A minibinder for a Ruminococcus nicotinamidase-related amidase

The starting design is a three-helix, 64-residue minibinder that rests its first helix, the following loop and its C-terminal end against a nicotinamidase-related amidase from Ruminococcus. All structures and binding outcomes here are computed predictions, with no experimental measurement behind them.

Target: MKNCLVIVDLQNGFINENTAHLPHKIAEFISSHDCFDSIVATRYCNTSETACFRFGGWKECMSGTLASELVSDITPYVMRSFDKTTYSGLTSEFRNFIKNECFDKMYFCGVNTDCCVLATVFSCYDSVQDCAVISDLCASTLGEEKHRNAIDLLKDNITAERVVGSCNIP

Starting design: GLSREEGRRKIREIMLEFAAEMKAQGNDAWLKKNSPEVRKLLDEKLKRVVKNPEDLEYLRSYVR

Structure prediction before any mutation:
């Protein structure tokens, strides 16, 4: 099996009391698993031209700032990163990566379960790429309820069997 | 040649060593994986530590 771990937007600017456990937990998960042929990350790289900036007035995680950088816990393991200005990480560069690698399965973790994780996973599912969400390695800066609501949506829309716990990955 | 399991373990080992070296030099460029400079430095390390040409090309595919 050729598998990929995708760490969505685990960046300094997305760490708060609801997500602070993820950097260490994801790094420990990676350290205890050797089943991934690729470990990659996406980064939300905000600019004055993004929808979040222009429509939402959201000026955080500006490209080139410390806030936009991946958390240091995971950077030693990340083989590639893919920058985006969108919720979905499935940019043309990421699509080309998926096309060229031909993964049997892609596993998603990171933040926010209810936003970028959700959008990226739906995009990959729609591309007929077998995928799963590692639910205990996801979180939302908006809190546990938003996270749980997103997990329920994922179970309904990509199947419950594609929402897995980290303990169930060999 | 390296099996897939051996390749995964080897590239992880090299990348951890690379990150430690960059940190020891006070250089945080490794934090920006999308940087051409970081990719070039990692490629140079691969060339230094991987002697078998087939293994080198295989391991380079992980970070290309």

Binder Arg4 and Arg8 form salt bridges with target Asp37, while binder Arg12 hydrogen-bonds to the backbone of target Ile30 and His33. Binder Met15, Leu16, Ala19, Trp30 and Tyr62 cover much of the target's Thr75 to Met79 stretch. Each candidate edits the best binder so far, called the incumbent.

1. Phenylalanine in place of Tyr62 changes a third-helix residue lying against target Asp37 and Met79. The calculation is indifferent, so tyrosine stays. Phenylalanine keeps only the Asp37 contact, and binder Lys32 gains one with target Glu69. The hydroxyl appears dispensable.

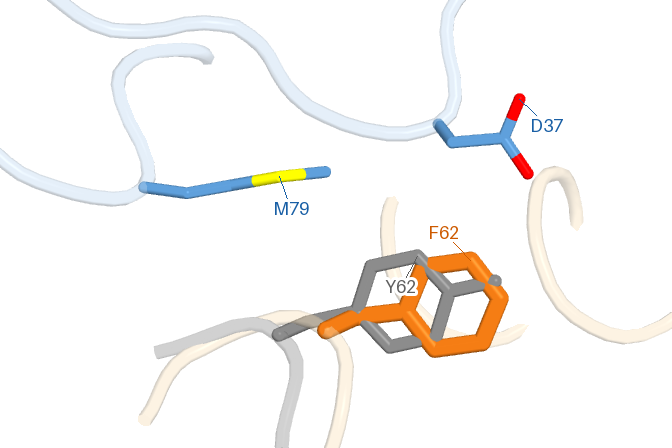
Phenylalanine (orange) in place of Tyr62 (gray), with target Asp37 and Met79 (blue). Throughout, dashed lines are the polar contacts of just the one model drawn; the text follows the consensus of the predictions, so the two can differ.

2. Threonine goes in place of Ile11, a first-helix residue that grazes target Met79. The calculation strongly disfavors it. No reliable pose emerges; perhaps isoleucine supports the binder's own hydrophobic packing in a way that smaller, polar threonine cannot.

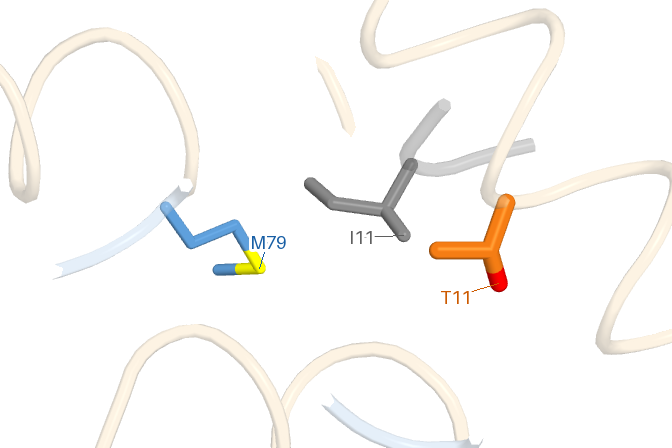
Threonine in place of Ile11, beside target Met79.

3. This candidate has glutamine in place of Glu5, valine in place of Ile11 and isoleucine in place of Val63. Glu5 sits near the like charge of target Asp34; the others brush target Met79. The combination is heavily disfavored. Its placement is uncertain, and no single edit can be blamed.

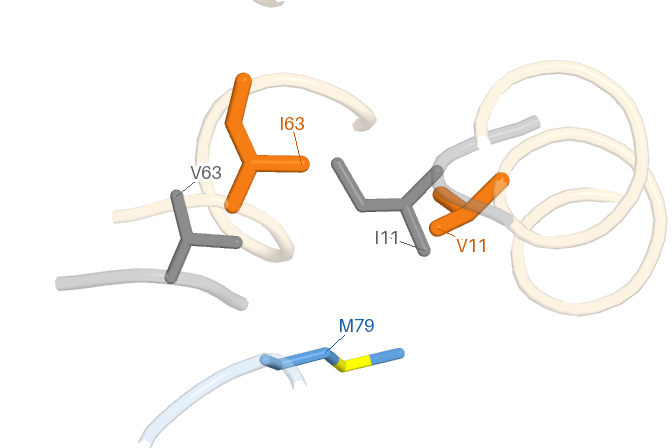
Valine in place of Ile11 and isoleucine in place of Val63, with target Met79.

4. Three loop positions change: threonine in place of Trp30, methionine in place of Lys33 and tryptophan in place of Arg64. On the target, the originals respectively cover Thr75 and Pro76, skim Ser81 and make a backbone hydrogen bond to Arg80. The candidate is strongly disfavored. It finds no dependable pose, possibly for want of Trp30's broad ring.

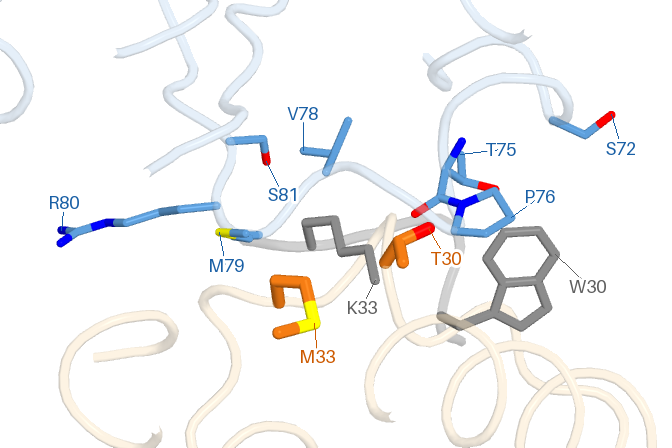
Methionine in place of Lys33 and threonine in place of Trp30, near target Thr75, Pro76 and Ser81.

5. Asparagine in place of Tyr62 exchanges the ring lying on target Asp37 and Met79 for a short amide. The calculation disfavors this by a wide margin. The binder cannot be placed confidently. Since phenylalanine is tolerated, the ring probably matters.

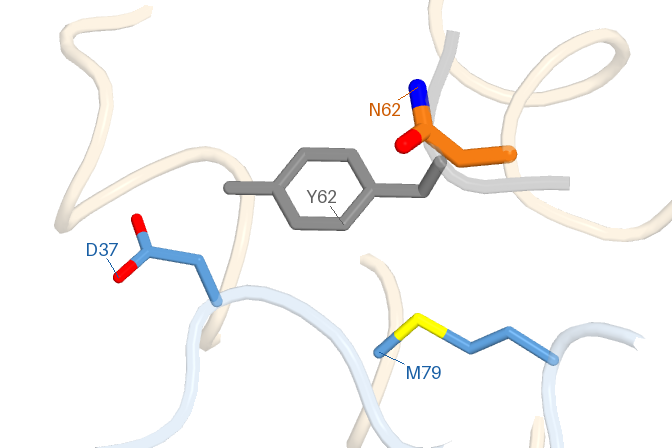
Asparagine in place of Tyr62, with target Asp37 and Met79.

6. The edits are lysine in place of Glu13, leucine in place of Met15 and proline in place of Lys33. Glu13 has no lasting target contact, Met15 rests on target Met79, and Lys33 grazes target Ser81. The calculation favors the set, and all three edits enter the incumbent. Pro33 nestles against target Leu70, Thr75 and Val78, while Leu15 makes only light contacts. Binder Trp30 gains contact with target Ser72 and a backbone hydrogen bond to target Thr75, and binder Lys32 meets target Glu69. Proline may stiffen the loop in a fitting shape, though its share is not isolated here.

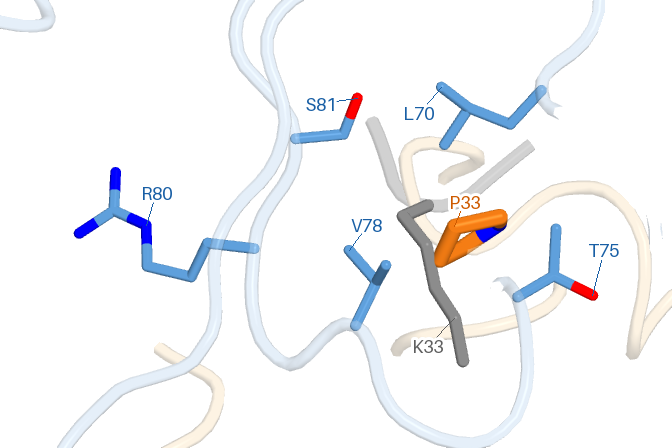
Proline in place of Lys33, with target Leu70, Thr75 and Val78.

7. Leucine in place of Lys10 accompanies glutamine in place of Lys32 and arginine in place of Lys47. Only Lys32 steadily touches the target, at Glu69. This set is disfavored. Gln32 hydrogen-bonds to that glutamate, but binder Arg12 and Pro33 lose their packing against target Ile30 and Thr75, respectively. Removing a positive charge beside an acid may contribute.

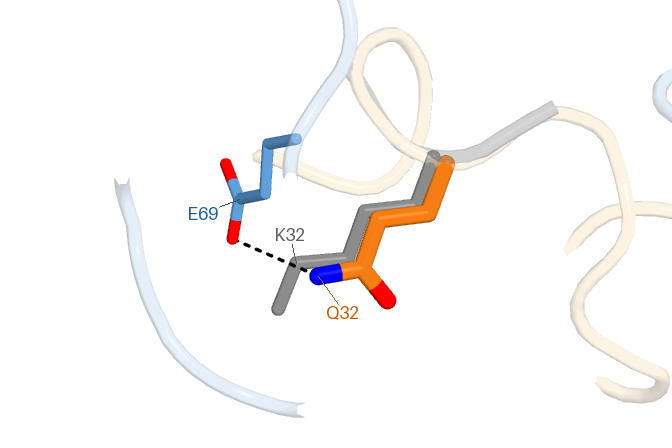
Glutamine in place of Lys32, beside target Glu69.

8. This candidate carries phenylalanine in place of Arg12, asparagine in place of Tyr62 and alanine in place of Arg64. Arg12 hydrogen-bonds to target Ile30 and His33, Tyr62 meets target Asp37 and Met79, and Arg64's backbone bonds to target Arg80. The calculation strongly disfavors it. No clear pose remains, which the asparagine alone could explain, as in candidate 5.

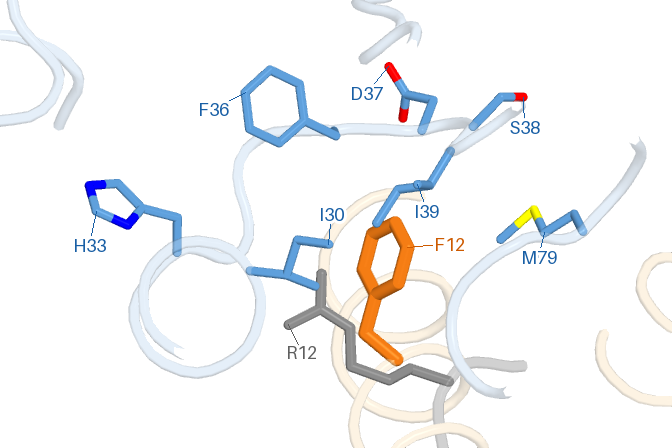
Phenylalanine in place of Arg12, near target Ile30, His33 and Met79.

9. Glutamine goes in place of Leu31, a loop residue resting on target Ser72. The edit is strongly disfavored. That contact survives, but binder Pro33 parts from target Thr75, suggesting that a polar side chain here unsettles the loop.

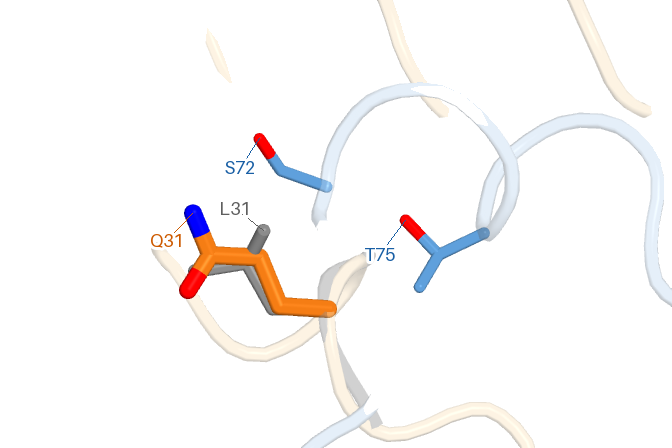
Glutamine in place of Leu31, with target Ser72 and Thr75.

10. The first helix receives proline in place of Arg4, alanine in place of Leu16 and threonine in place of Ala19. Arg4 engages target Met1 and Asp37, Leu16 target Tyr77, and Ala19 target Pro76. The result is heavily disfavored. No trustworthy pose is found; lost charge pairing, reduced hydrophobic cover and crowding are all possible causes.

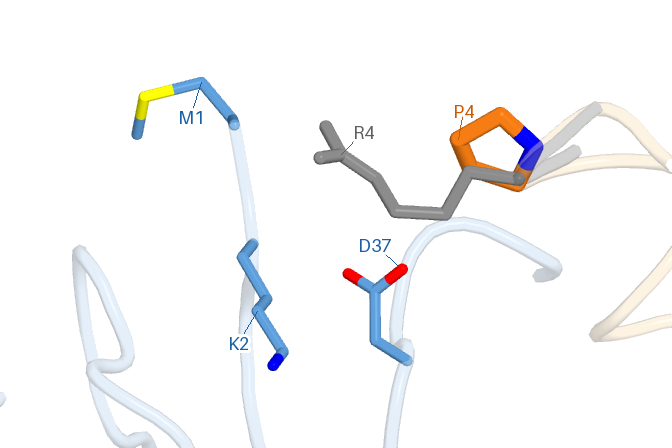
Proline in place of Arg4, with target Met1, Lys2 and Asp37.

11. Phenylalanine in place of Leu31 enlarges the side chain touching target Ser72. The calculation strongly disfavors the change. The ring only skims target Glu69 and Thr75. Binder Trp30 trades its backbone hydrogen bond to that threonine for packing, binder Pro33 loses contact with it, and binder Arg12 stops packing against target Ile30. The added bulk probably shifts the loop.

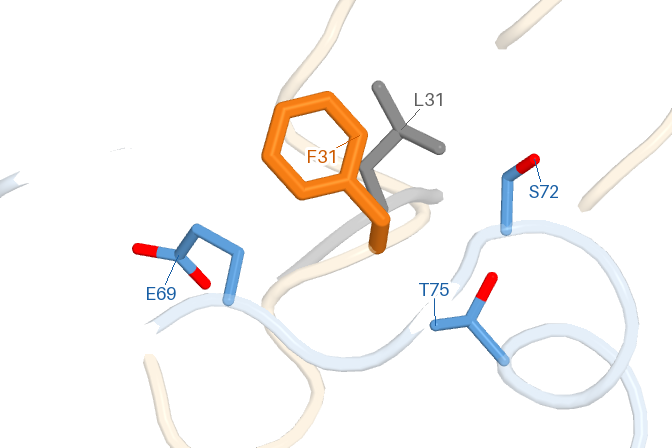
Phenylalanine in place of Leu31, with target Glu69, Ser72 and Thr75.

12. Tyrosine goes in place of Val38, a second-helix residue with no persistent target contact. Strongly favored by the calculation, this candidate becomes the incumbent. Tyr38 lightly touches target Thr75 and Val78. Binder Arg12 shifts its packing from target Ile30 to Ile39 and Met79, and binder Arg8 leaves target Phe36. The ring's own contacts hardly explain the gain; it may brace the loop or reseat the binder.

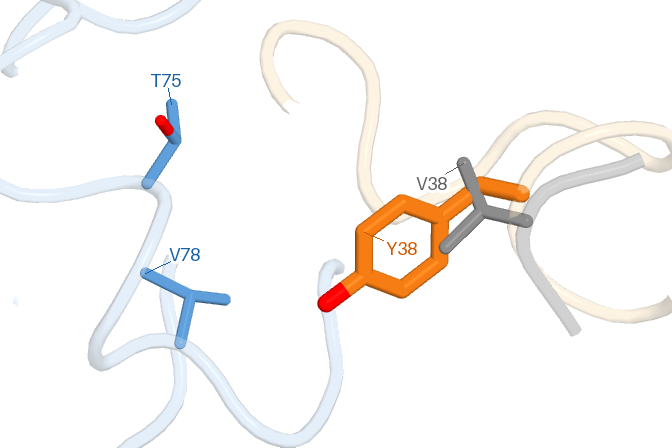
Tyrosine in place of Val38, with target Thr75 and Val78.

13. Methionine in place of Leu15 joins tyrosine in place of Pro33 and leucine in place of Tyr62. Leu15 contacts target Met79, Pro33 target Thr75 and Val78, and Tyr62 target Asp37 and Met79. The trio is strongly disfavored. Tyr33 packs widely and hydrogen-bonds to the target backbone from Val78 to Arg80, and Met15 adds target Pro76. However, Leu62 makes only glancing contacts, and binder Arg8 and Arg12 lose packing. These losses, or a looser loop, may outweigh the additions.

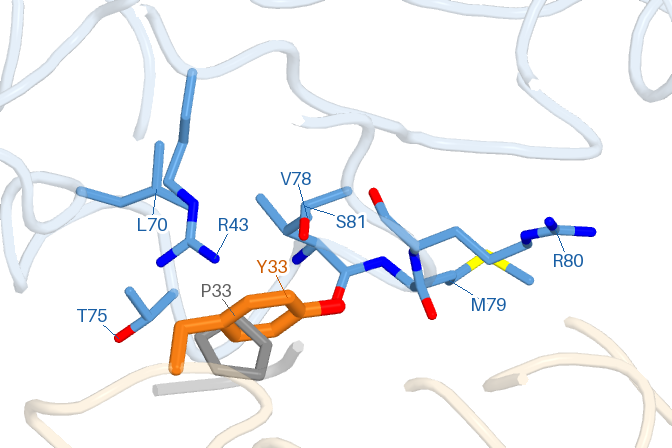
Tyrosine in place of Pro33, with target Val78, Met79 and Arg80.

14. The edits are alanine in place of Arg12, tyrosine in place of Leu16 and phenylalanine in place of Tyr38. Arg12 engages target Ile30, His33, Ile39 and Met79; Leu16 meets target Tyr77; Tyr38 brushes target Thr75 and Val78. The calculation heavily disfavors them together. The pose becomes uncertain, plausibly because the arginine's hydrogen bonds are gone.

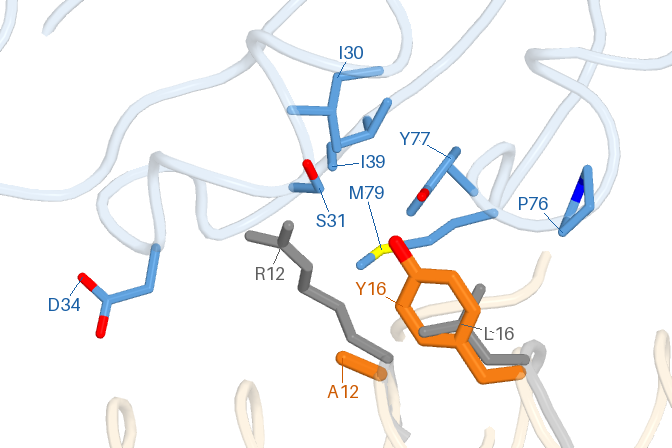
Alanine in place of Arg12 and tyrosine in place of Leu16, overlaid on the incumbent's pose, near target Ile30, Tyr77 and Met79.

15. Glutamate in place of Arg4 reverses a charge paired with target Asp37. It is disfavored by the calculation. The two acids now lie close and probably repel, and binder Arg8 loses contact with target Cys35.

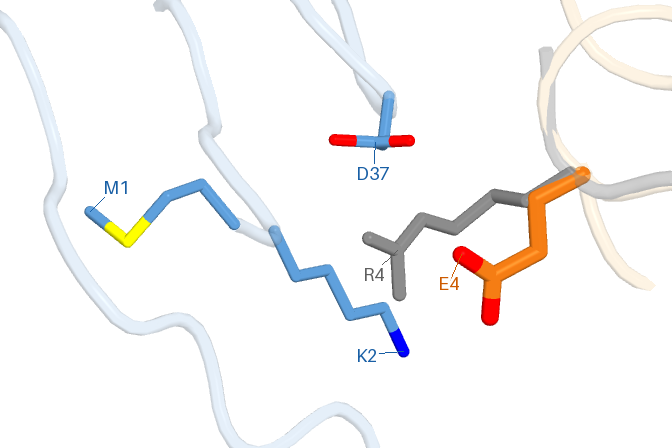
Glutamate in place of Arg4, with target Met1, Lys2 and Asp37.

16. This candidate has methionine in place of Arg8, leucine in place of Arg12 and leucine in place of Lys32. Both arginines hydrogen-bond to the target backbone, Arg8 also pairs with target Asp37, and Lys32 touches target Glu69. The set is strongly disfavored. No convincing pose results, likely because nonpolar side chains cannot replace those polar bonds.

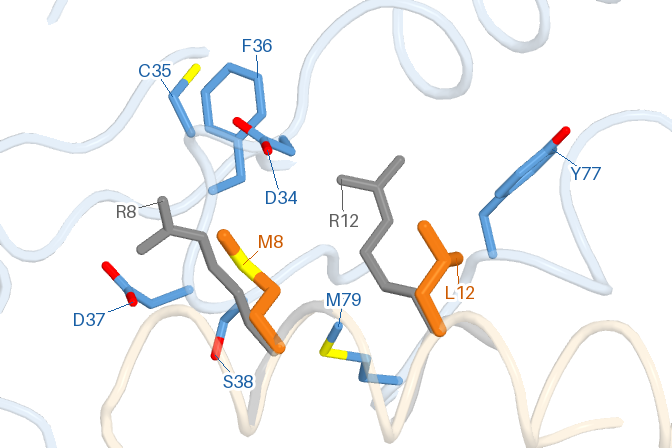
Leucine in place of Arg12 and methionine in place of Arg8, near target Asp34, Asp37 and Met79.

17. Glutamate goes in place of Tyr62, the neighbor of target Asp37 and Met79. The calculation disfavors it sharply. Glu62 ends up near the like charge of target Glu101, while binder Arg12 and Pro33 lose packing. Repulsion probably compounds the loss of the ring.

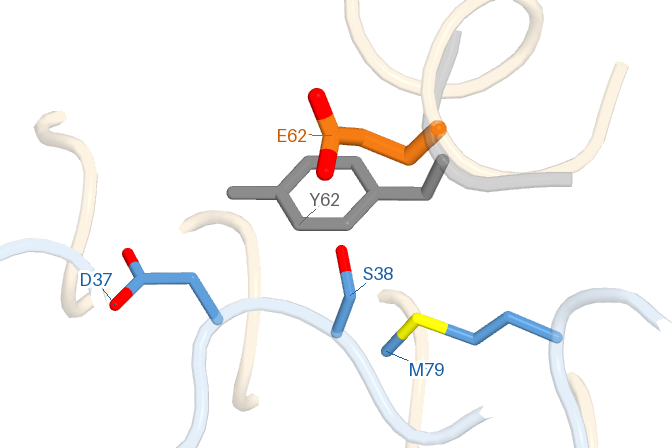
Glutamate in place of Tyr62, with target Asp37, Ser38 and Met79.

18. Alanine in place of Pro33 changes the loop where it meets target Thr75 and Val78. This is strongly disfavored. Alanine holds no steady contact, binder Arg12 leaves target Ile39, and binder Tyr62 leaves target Asp37. Proline's ring seems to supply both packing and loop shape.

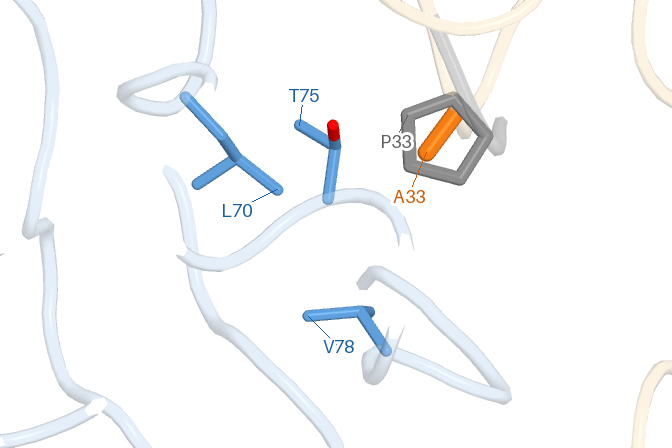
Alanine in place of Pro33, with target Leu70, Thr75 and Val78.

19. Tyrosine goes in place of Leu31, which leans on target Ser72. The calculation disfavors the edit. Tyr31 lies against target Thr75, but binder Trp30 loses its backbone hydrogen bond there and binder Lys32 leaves target Glu69. Again, a bulky ring appears to displace the loop.

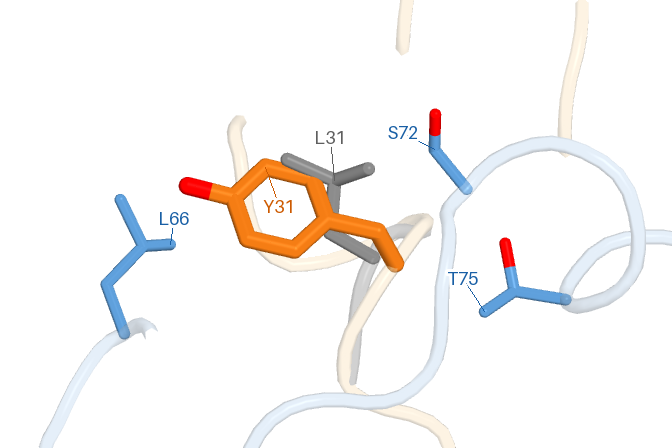
Tyrosine in place of Leu31, with target Leu66, Ser72 and Thr75.

The best design is candidate 12, strongly favored over the start and with a confidently predicted interface. It carries lysine in place of Glu13, leucine in place of Met15, proline in place of Lys33 and tyrosine in place of Val38.

Final design: GLSREEGRRKIRKILLEFAAEMKAQGNDAWLKPNSPEYRKLLDEKLKRVVKNPEDLEYLRSYVR

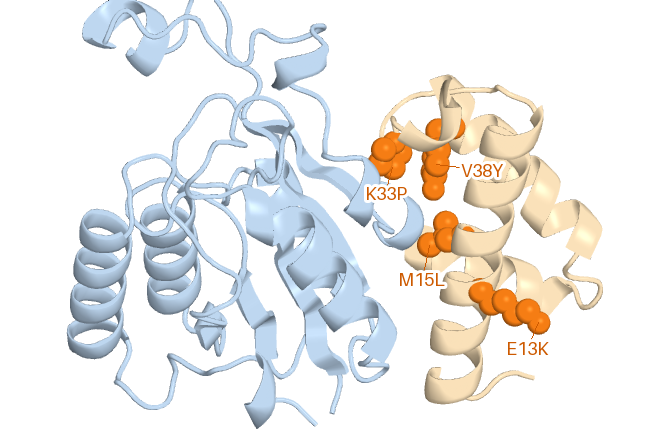
The final complex, with the target pale blue, the binder pale orange and side chains that differ from the start as orange spheres.

The predictions favor a first helix with positive charge facing target Asp34 and Asp37. Binder Arg4, Arg8 and Arg9 supply salt bridges, and Arg8 and Arg12 hydrogen-bond to the target backbone, though only Arg4 is tested alone. The target's Pro76, Tyr77 and Met79 suit nonpolar partners, such as binder Ile11, Leu15, Leu16 and Ala19, with an aromatic ring at binder position 62.

Around target Thr75, the calculation prefers a binder loop with Trp30, aliphatic Leu31 and rigid Pro33, and tyrosine nearby at position 38. It disfavors acids at binder positions 4 and 62, polar replacements for Ile11 or Leu31, and aromatic bulk at position 31. Added contacts do not by themselves improve predicted binding, particularly when they come at the cost of the loop's fit against target Thr75.